# A minibinder against a Bacteroidota general stress protein

## The covered surface

The binder covered a mostly helical face of a general stress protein from Bacteroidota, along with neighbouring loops. A cysteine and a serine lay at one end of this face, isoleucine and methionine side chains formed a nonpolar patch, and arginines lay toward the other end.

Target sequence: MNWNKLTSEEQLDGIRHESAQHPVLIFKHSTTCSISAMALSRMERNWNEQAGIKPYYLDLQANRSVSNKIANEFGVEHESPQVLLIRNGECVYDASHMAISFDGLRQAV

Starting binder, 77 residues: RNPAERPFDRERKYFTPNQKKKFDDFIKDFIRIYAGVPDDADDDDVDGVVLSRSQMRLLLEAFPLFLEFLRDNDDDQ

Folding the sequences together gives this model.
Amino acid sequence: MNWNKLTSEEQLDGIRHESAQHPVLIFKHSTTCSISAMALSRMERNWNEQAGIKPYYLDLQANRSVSNKIANEFGVEHESPQVLLIRNGECVYDASHMAISFDGLRQAV
Amino acid sequence: RNPAERPFDRERKYFTPNQKKKFDDFIKDFIRIYAGVPDDADDDDVDGVVLSRSQMRLLLEAFPLFLEFLRDNDDDQ
């Protein structure tokens, strides 16, 4: 699995644009939280490139401003860990904590 | 130590020291998230939390996922 790093607010415009052509995953990860590490590990183990989803990884410890902008722009209350699926510039699916799974993500595509 | 750990004492007994640390962190982080503990709470505050029946059921459901995580990450030393 090949993560694209999300490290700046400016990348969000690119993500909105790309999401018109393929679904985009934003994975909000906390590097100091074991629940987040578990969710990340499960996503990576079950990941299937055939789903056509482009994955972005957001390190919450390093990029709080990006996380805040995501919550405001997509209208999804912040959680940690959290995944958002973006299509056509909108968040069409989100899940947090132990509800995070690749199957949940795939079904929402 | 929080009493929510007790159902797992049999398994925890056979964890390596590193696995015990990961398990202890898993319990604390679960409690912080699912029991609504303030971000600035210390370990003593977390140890004092009593999980509801539904929270304890969620923890029991999460434990196999924690074991899976240990297997997937046994080289993260």

All structures and outcomes here were computed rather than measured, with each effect resting on a model's assessment of the predicted interface.

In the starting design, the binder's helix 2 lay against target Cys33, Ser34, Ile35, Met38, His97 and Met98. Its helix 4 met target Ala37, Met38, Ser41, Arg42, Arg45 and Met98. Each trial was made on the running best, initially this design.

## The contact faces of helices 2 and 4

In trial 1, the variant with threonine in place of binder Phe26 probably bound the target far worse. The phenylalanine, on helix 2, had rested against target Ile35 and Met38, and the variant could not be placed on the target with confidence. Threonine is short, polar and less suited to a helix, so it presumably left this nonpolar patch uncovered.

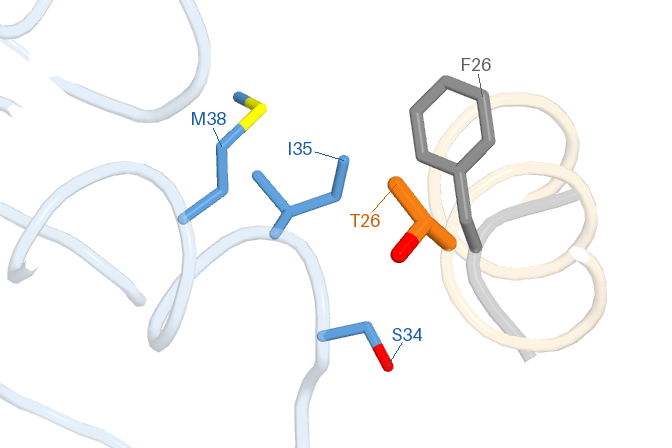
Threonine in place of binder Phe26 near target Ile35 and Met38, with the old side chain gray, the new one orange and target residues blue. Each close-up shows one of several predicted models, with close polar atoms joined by dashes; the discussion ignores those that don't recur across predictions.

With methionine in place of binder Phe69 in trial 2, predicted affinity fell sharply. The ring had extended from helix 4 across target Ala37, Met38 and Ser41, and no reliable complex emerged without it. Methionine is also hydrophobic, which suggested that the site needed the shape of a flat, rigid ring as well as a nonpolar surface.

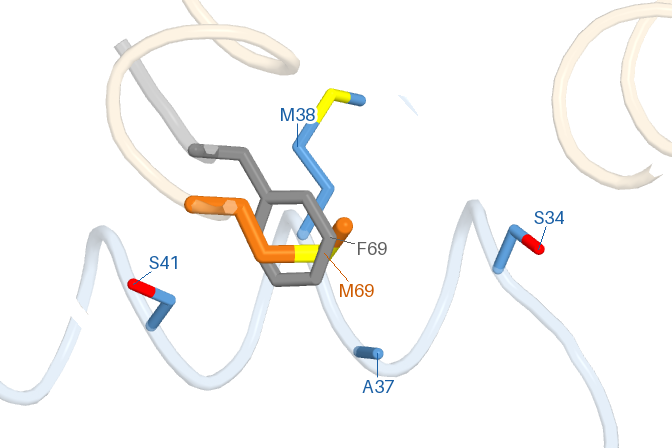
Methionine in place of binder Phe69, with target Ala37, Met38 and Ser41.

Introducing valine in place of binder Asp29 in trial 3 greatly decreased the expected affinity. This helix 2 aspartate had touched target Cys33 and hydrogen-bonded to both the backbone and side chain of target Ser34. The variant's binding position was uncertain. Ser34 sits at the start of a target helix, where exposed backbone amides welcome a carboxylate, and valine's side chain offered them no partner.

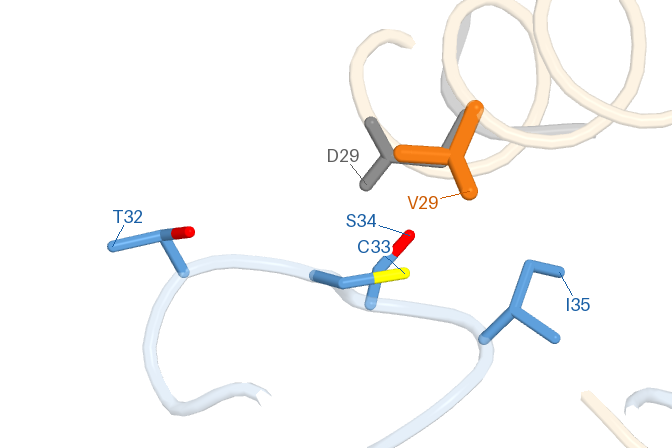
Valine in place of binder Asp29, overlaid on the earlier design's pose, with target Cys33 and Ser34.

In trial 4, the variant with tryptophan in place of binder Glu68 performed far worse than the running best in the prediction. The glutamate, on helix 4, had lain against target Arg45 and formed a salt bridge with it, whereas the variant had no dependable placement. The bulky indole may have fitted poorly, though this trial could not separate added size from lost charge. The starting design remained the running best.

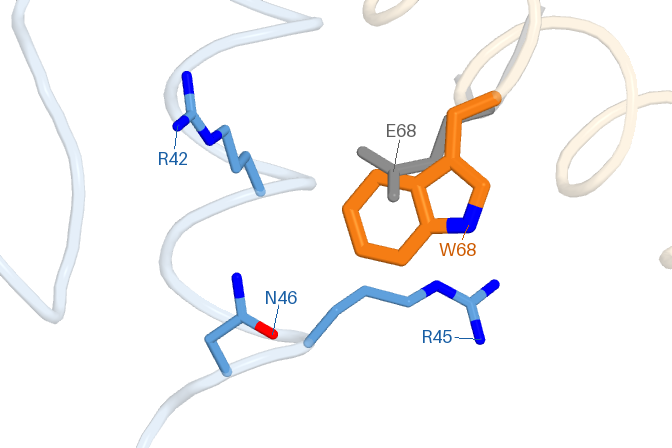
Tryptophan in place of binder Glu68, with target Arg42, Arg45 and Asn46.

## The arginine side and the binder's supporting positions

Trial 5 put arginine in place of binder Gly48 and aspartate in place of binder Leu65, and modelled binding rose. Position 48, on helix 3, had no lasting contact with the target before or after. On helix 4, Leu65 had leaned on target Arg42 and Met98, while Asp65 met target Met38 and Arg42 and formed salt bridges with Arg42 and Arg45. Charge pairing was a plausible explanation, but this trial alone could not divide the credit. Both changes were carried forward.

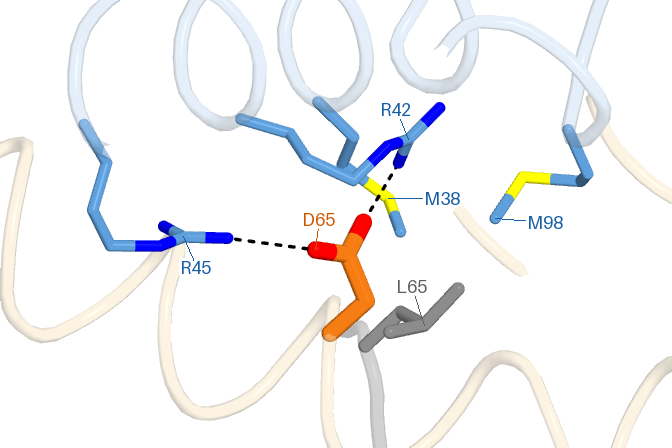
Aspartate in place of binder Leu65, with target Met38, Arg42, Arg45 and Met98.

Introduced into the running best in trial 6, lysine in place of binder Leu60 produced a large loss in predicted binding. Neither residue at this helix 4 position stayed in touch with the target, so the contacts did not explain the result. A charged side chain may have disturbed the binder's own packing.

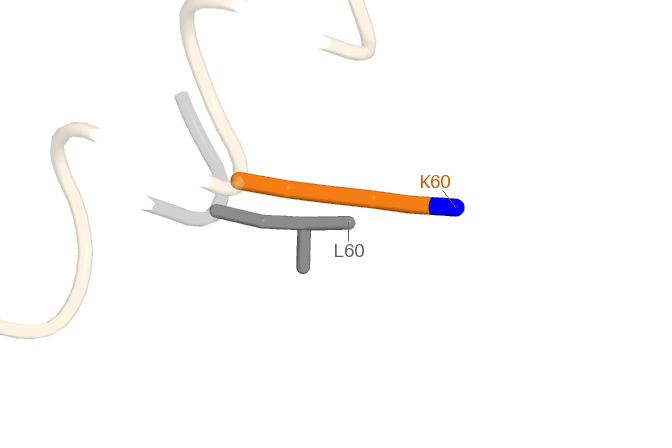
Lysine in place of binder Leu60, with no target residue close enough to be drawn.

In trial 7, the variant with leucine in place of binder Phe30 and tyrosine in place of binder Asp65 was predicted to bind far worse. Phe30, on helix 2, had only grazed target Ile35, while Asp65 had paired with target Arg42 and Arg45. The model found no convincing arrangement for the variant. Tyrosine removed the negative charge and leucine could have altered the support for helix 2, but neither could be blamed alone.

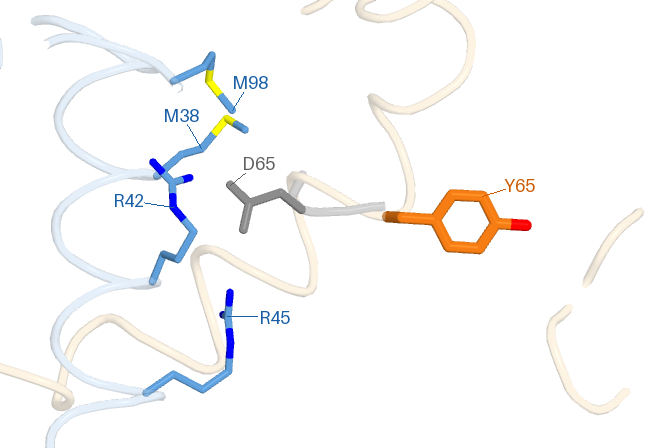
Tyrosine in place of binder Asp65, overlaid on the earlier design's pose, with target Met38, Arg42 and Arg45.

## The loop after helix 4 and the polar contacts

With histidine in place of binder Asn73 in trial 8, predicted affinity increased. Both versions of this loop residue only brushed target Ser41, and binder Glu68 stopped resting against target Arg45. The contacts gave no clear reason for the gain. His73 joined the running best.

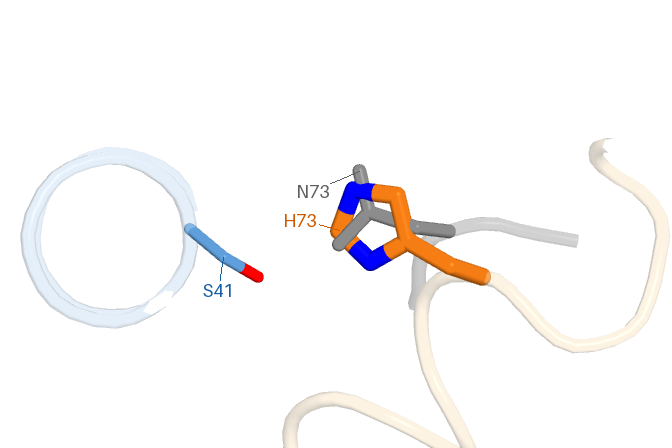
Histidine in place of binder Asn73, with target Ser41.

Introducing valine in place of binder Asp29 in trial 9, now in the updated design, again greatly decreased the computed affinity. The aspartate had lain against target Cys33 and Ser34 and kept its hydrogen bonds to the serine. As before, the valine variant had no trustworthy placement, so the changes adopted elsewhere had apparently not made this polar anchor dispensable.

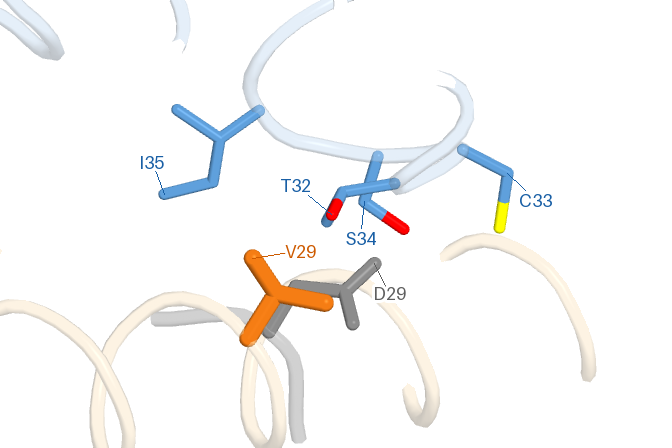
Valine in place of binder Asp29, with target Cys33, Ser34 and Ile35.

In trial 10, the variant with leucine in place of binder Asp65 and asparagine in place of binder His73 performed worse than the running best in the model. Leucine still touched target Arg42 and Met98, but gave up the salt bridge to Arg42 and the contact with target Met38. Position 73 stayed at the fringe of target Ser41.

Elsewhere, binder Asp25 gained a backbone hydrogen bond to target Ser34, and binder Glu68 settled against target Arg45. Binder Ala62 left target Met98, and binder Asp72 lost a hydrogen bond to target Ser41. Either reversal could have contributed to the decline.

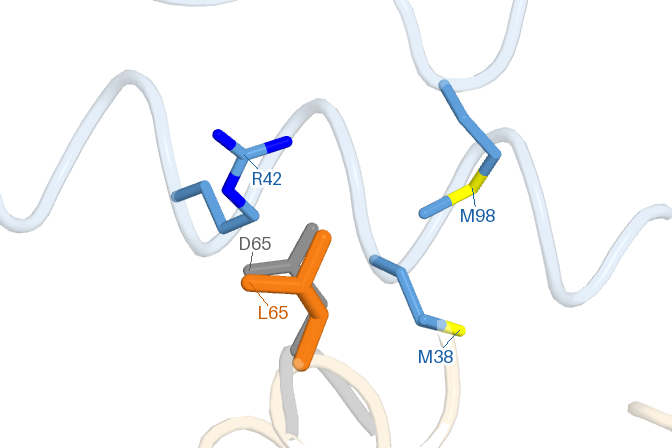
Leucine in place of binder Asp65, with target Met38, Arg42 and Met98.

Trial 11 tried leucine in place of binder Asp65 alone, and modelled binding dropped. The salt bridge to target Arg42 and the contact with target Met38 disappeared again. Binder Ala62 lost its packing against target Met98 and binder Asp72 its packing against target Arg45, while binder Glu68 gained contact with that arginine. With the change isolated, aspartate was favored over leucine, probably because it complemented the nearby positive charge.

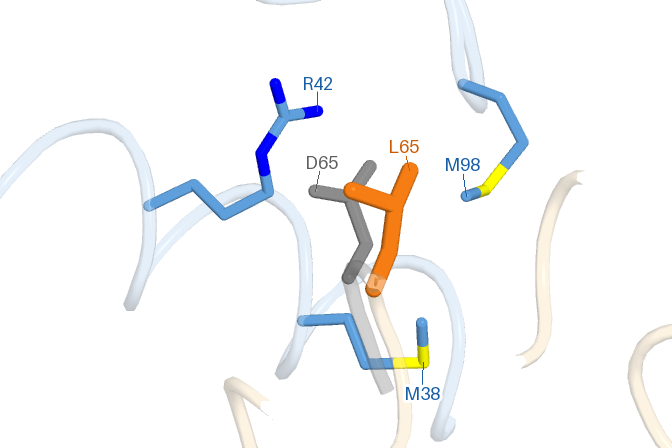
Leucine in place of binder Asp65, shown beside target Met38, Arg42 and Met98.

Introduced into the running best in trial 12, proline in place of binder Asp74 produced a gain in predicted binding. This loop position made no sustained contact with the target in either form. Proline restricts the backbone and might have steadied the end of helix 4, although the contacts offered no evidence for that. Pro74 was carried forward.

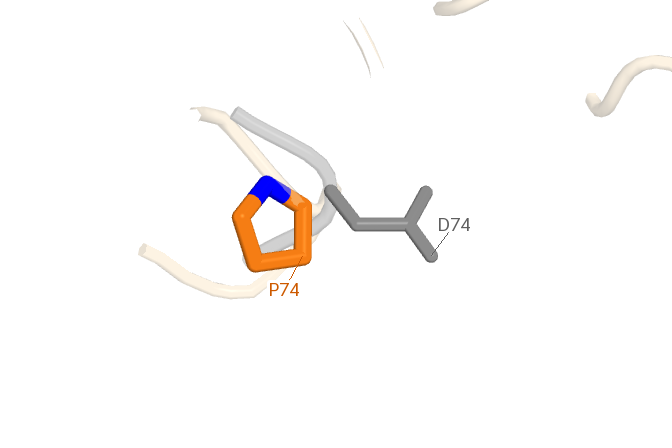
Proline in place of binder Asp74, with no target residue near enough to be shown.

## The methionine patch and its rim

In trial 13, the variant with histidine in place of binder Phe26 probably bound far worse. Histidine kept the contact with target Met38 but lost that with target Ile35. Binder Phe30 came against target Met98, while binder Asp65 lost touch with it. Together with the threonine result, this suggested that position 26 needed a large nonpolar side chain spanning Ile35 and Met38, a role that a smaller, polar ring filled poorly.

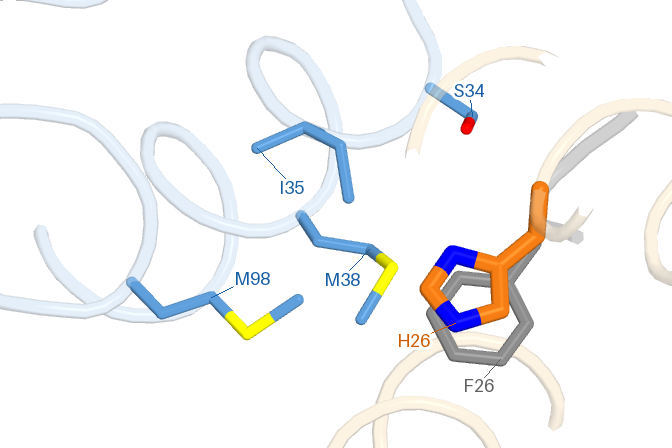
Histidine in place of binder Phe26, with target Ile35, Met38 and Met98.

With tryptophan in place of binder Phe69 in trial 14, expected affinity decreased steeply. The larger ring still met target Ala37 and Met38 but no longer touched target Ser41. Binder Asp65 lost its packing against target Met38 and Arg42 and its salt bridge to target Arg45, which paired with binder Glu68 instead. The indole seemed to shift how helix 4 sat. Since methionine had also fared badly, the site appeared to fit phenylalanine closely.

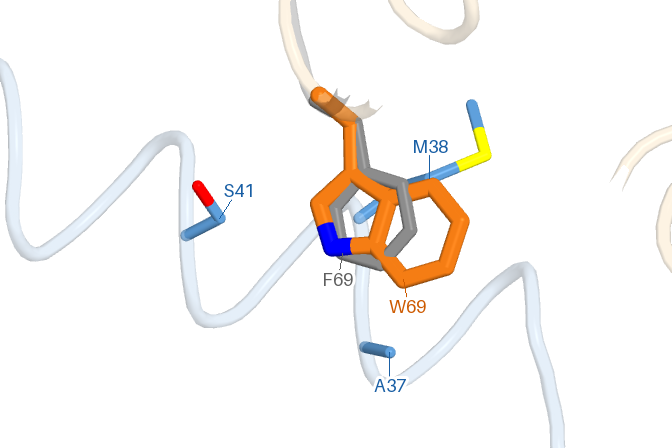
Tryptophan in place of binder Phe69, with target Ala37, Met38 and Ser41.

Introducing glycine in place of binder Asp65 in trial 15 decreased the predicted affinity. Aspartate had touched target Met38, Arg42 and Met98 and formed salt bridges with Arg42 and Arg45, whereas glycine hardly reached Met38. A new salt bridge from binder Glu68 to target Arg45 did not make up the difference. Glycine can loosen a helix, but the similar outcome with leucine pointed to the missing carboxylate as a shared cause.

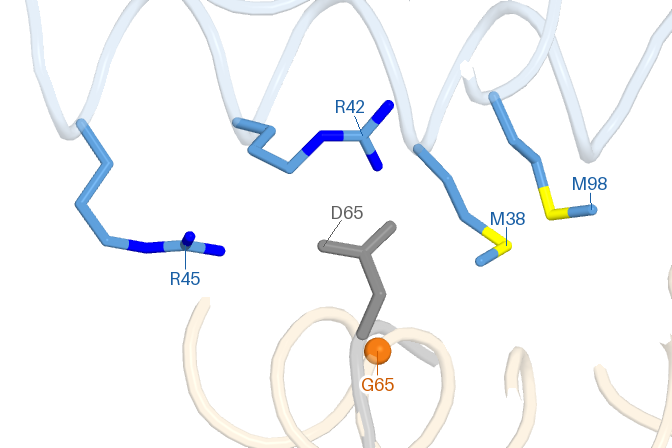
Glycine in place of binder Asp65, with target Met38, Arg42, Arg45 and Met98.

In trial 16, the variant with tyrosine in place of binder Glu68 performed on par with the running best in the prediction. Both side chains lay against target Arg45 without a salt bridge. The charge at position 68 thus seemed dispensable here, perhaps because binder Asp65 and Asp72 already served that arginine. Tryptophan's earlier result could have reflected its greater bulk or the absence of Asp65 at that stage. Glu68 was retained.

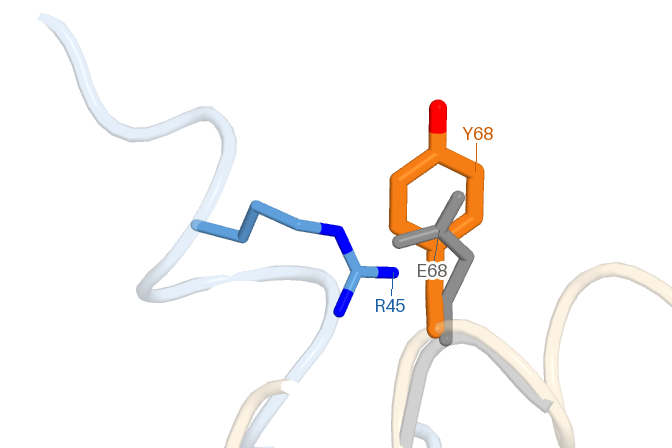
Tyrosine in place of binder Glu68, with target Arg45.

Trial 17 tried leucine in place of binder Asp29 together with tryptophan in place of binder Asp65, and modelled binding dropped sharply. The aspartates had supplied hydrogen bonds to target Ser34 and salt bridges to target Arg42 and Arg45, respectively. Neither replacement could reproduce those interactions, and the variant's position on the target was unresolved. The share of each change remained unknown.

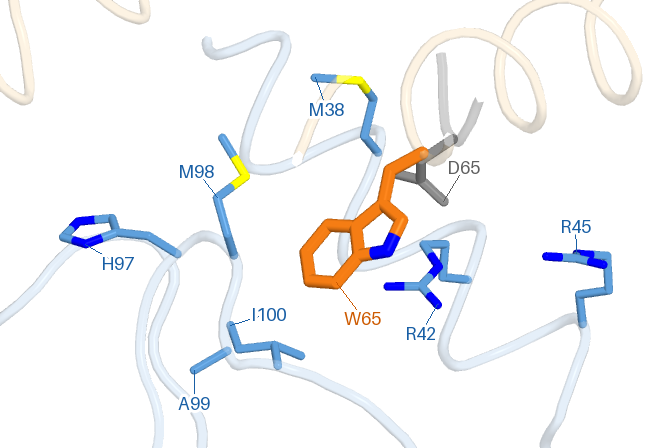
Tryptophan in place of binder Asp65, with target Met38, Arg42, Arg45 and Met98.

Introduced into the running best in trial 18, glutamate in place of binder Asp29 produced a loss in computed binding. Glutamate touched target Cys33, Ser34 and Ile35 and hydrogen-bonded to the backbone of Ser34 and Ile35, but lost the bond to the serine side chain. Binder Ala62 and Asp65 both left target Met98. Keeping the carboxylate apparently preserved more than valine had, yet the extra length may have nudged the binder out of register.

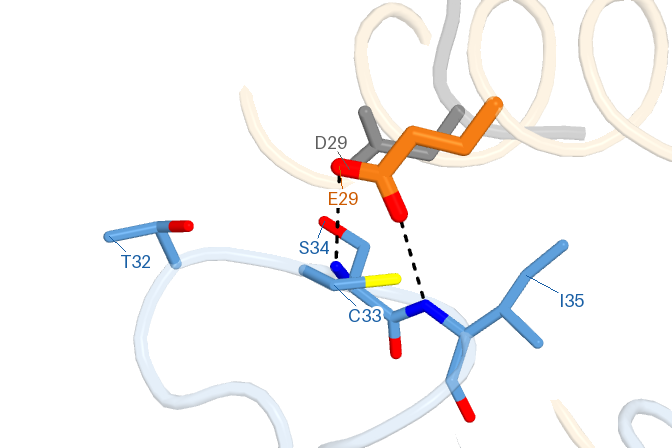
Glutamate in place of binder Asp29, with target Cys33, Ser34 and Ile35.

In trial 19, the variant with lysine in place of binder Phe66 probably bound far worse. The helix 4 ring had pressed against target Met38, and the lysine variant yielded no credible complex. A likely reason was that it removed nonpolar cover and brought a positive charge into a hydrophobic patch near the target's arginines.

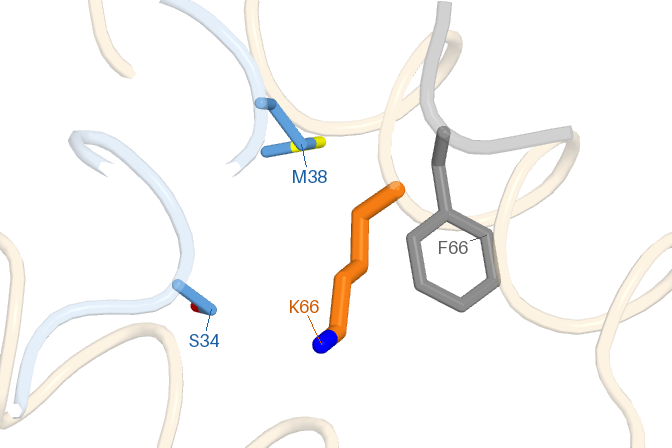
Lysine in place of binder Phe66, with target Ser34 and Met38.

## The assembled interface

The best design overall came from trial 12 and carried Arg48, Asp65, His73 and Pro74. It was predicted to bind far better than the starting design, and its interface was modelled with confidence.

Final binder: RNPAERPFDRERKYFTPNQKKKFDDFIKDFIRIYAGVPDDADDDDVDRVVLSRSQMRLLLEAFPDFLEFLRDHPDDQ

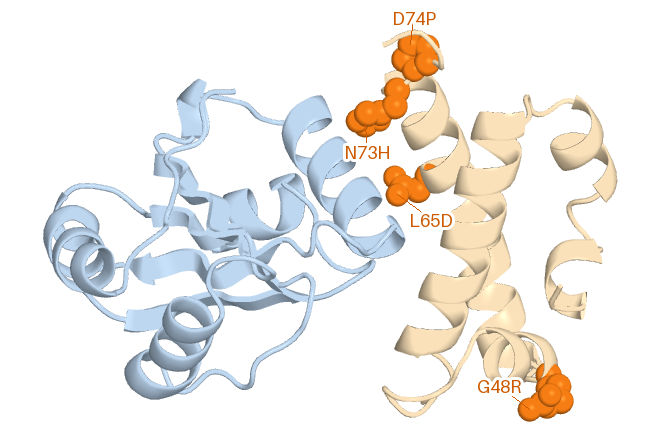
The whole final complex, with the target pale blue, the binder pale orange and the side chains that differ from the start as orange spheres.

## What the target wants

The predictions favored a hydrophobic centre built around target Met38, with phenylalanines at binder positions 26, 66 and 69. Phe26 also covered target Ile35, and Phe69 reached target Ala37 and Ser41. Binder Ile33 lay against target Ile35 and His97, and binder Tyr34 packed against target Met98 and hydrogen-bonded to its backbone, but neither was varied.

On either side of that centre, the predictions favored short acidic side chains: binder Asp29 for hydrogen bonds to target Ser34, and binder Asp65 for salt bridges to target Arg42 and Arg45. Binder Asp72 also paired with Arg45, while position 68 accepted glutamate or tyrosine. In the binder's loop, His73 and Pro74 were preferred for reasons the contacts did not reveal, and binder Arg48 was never tested alone.

The changes to avoid, as predicted, were polar or charged replacements at binder positions 26 and 66, a more flexible or larger side chain at 69, and loss of the acid at 29 or 65. Even lengthening the acid at 29 was disfavored, as were tryptophan at 68 in the starting design and lysine at 60, away from the contact surface.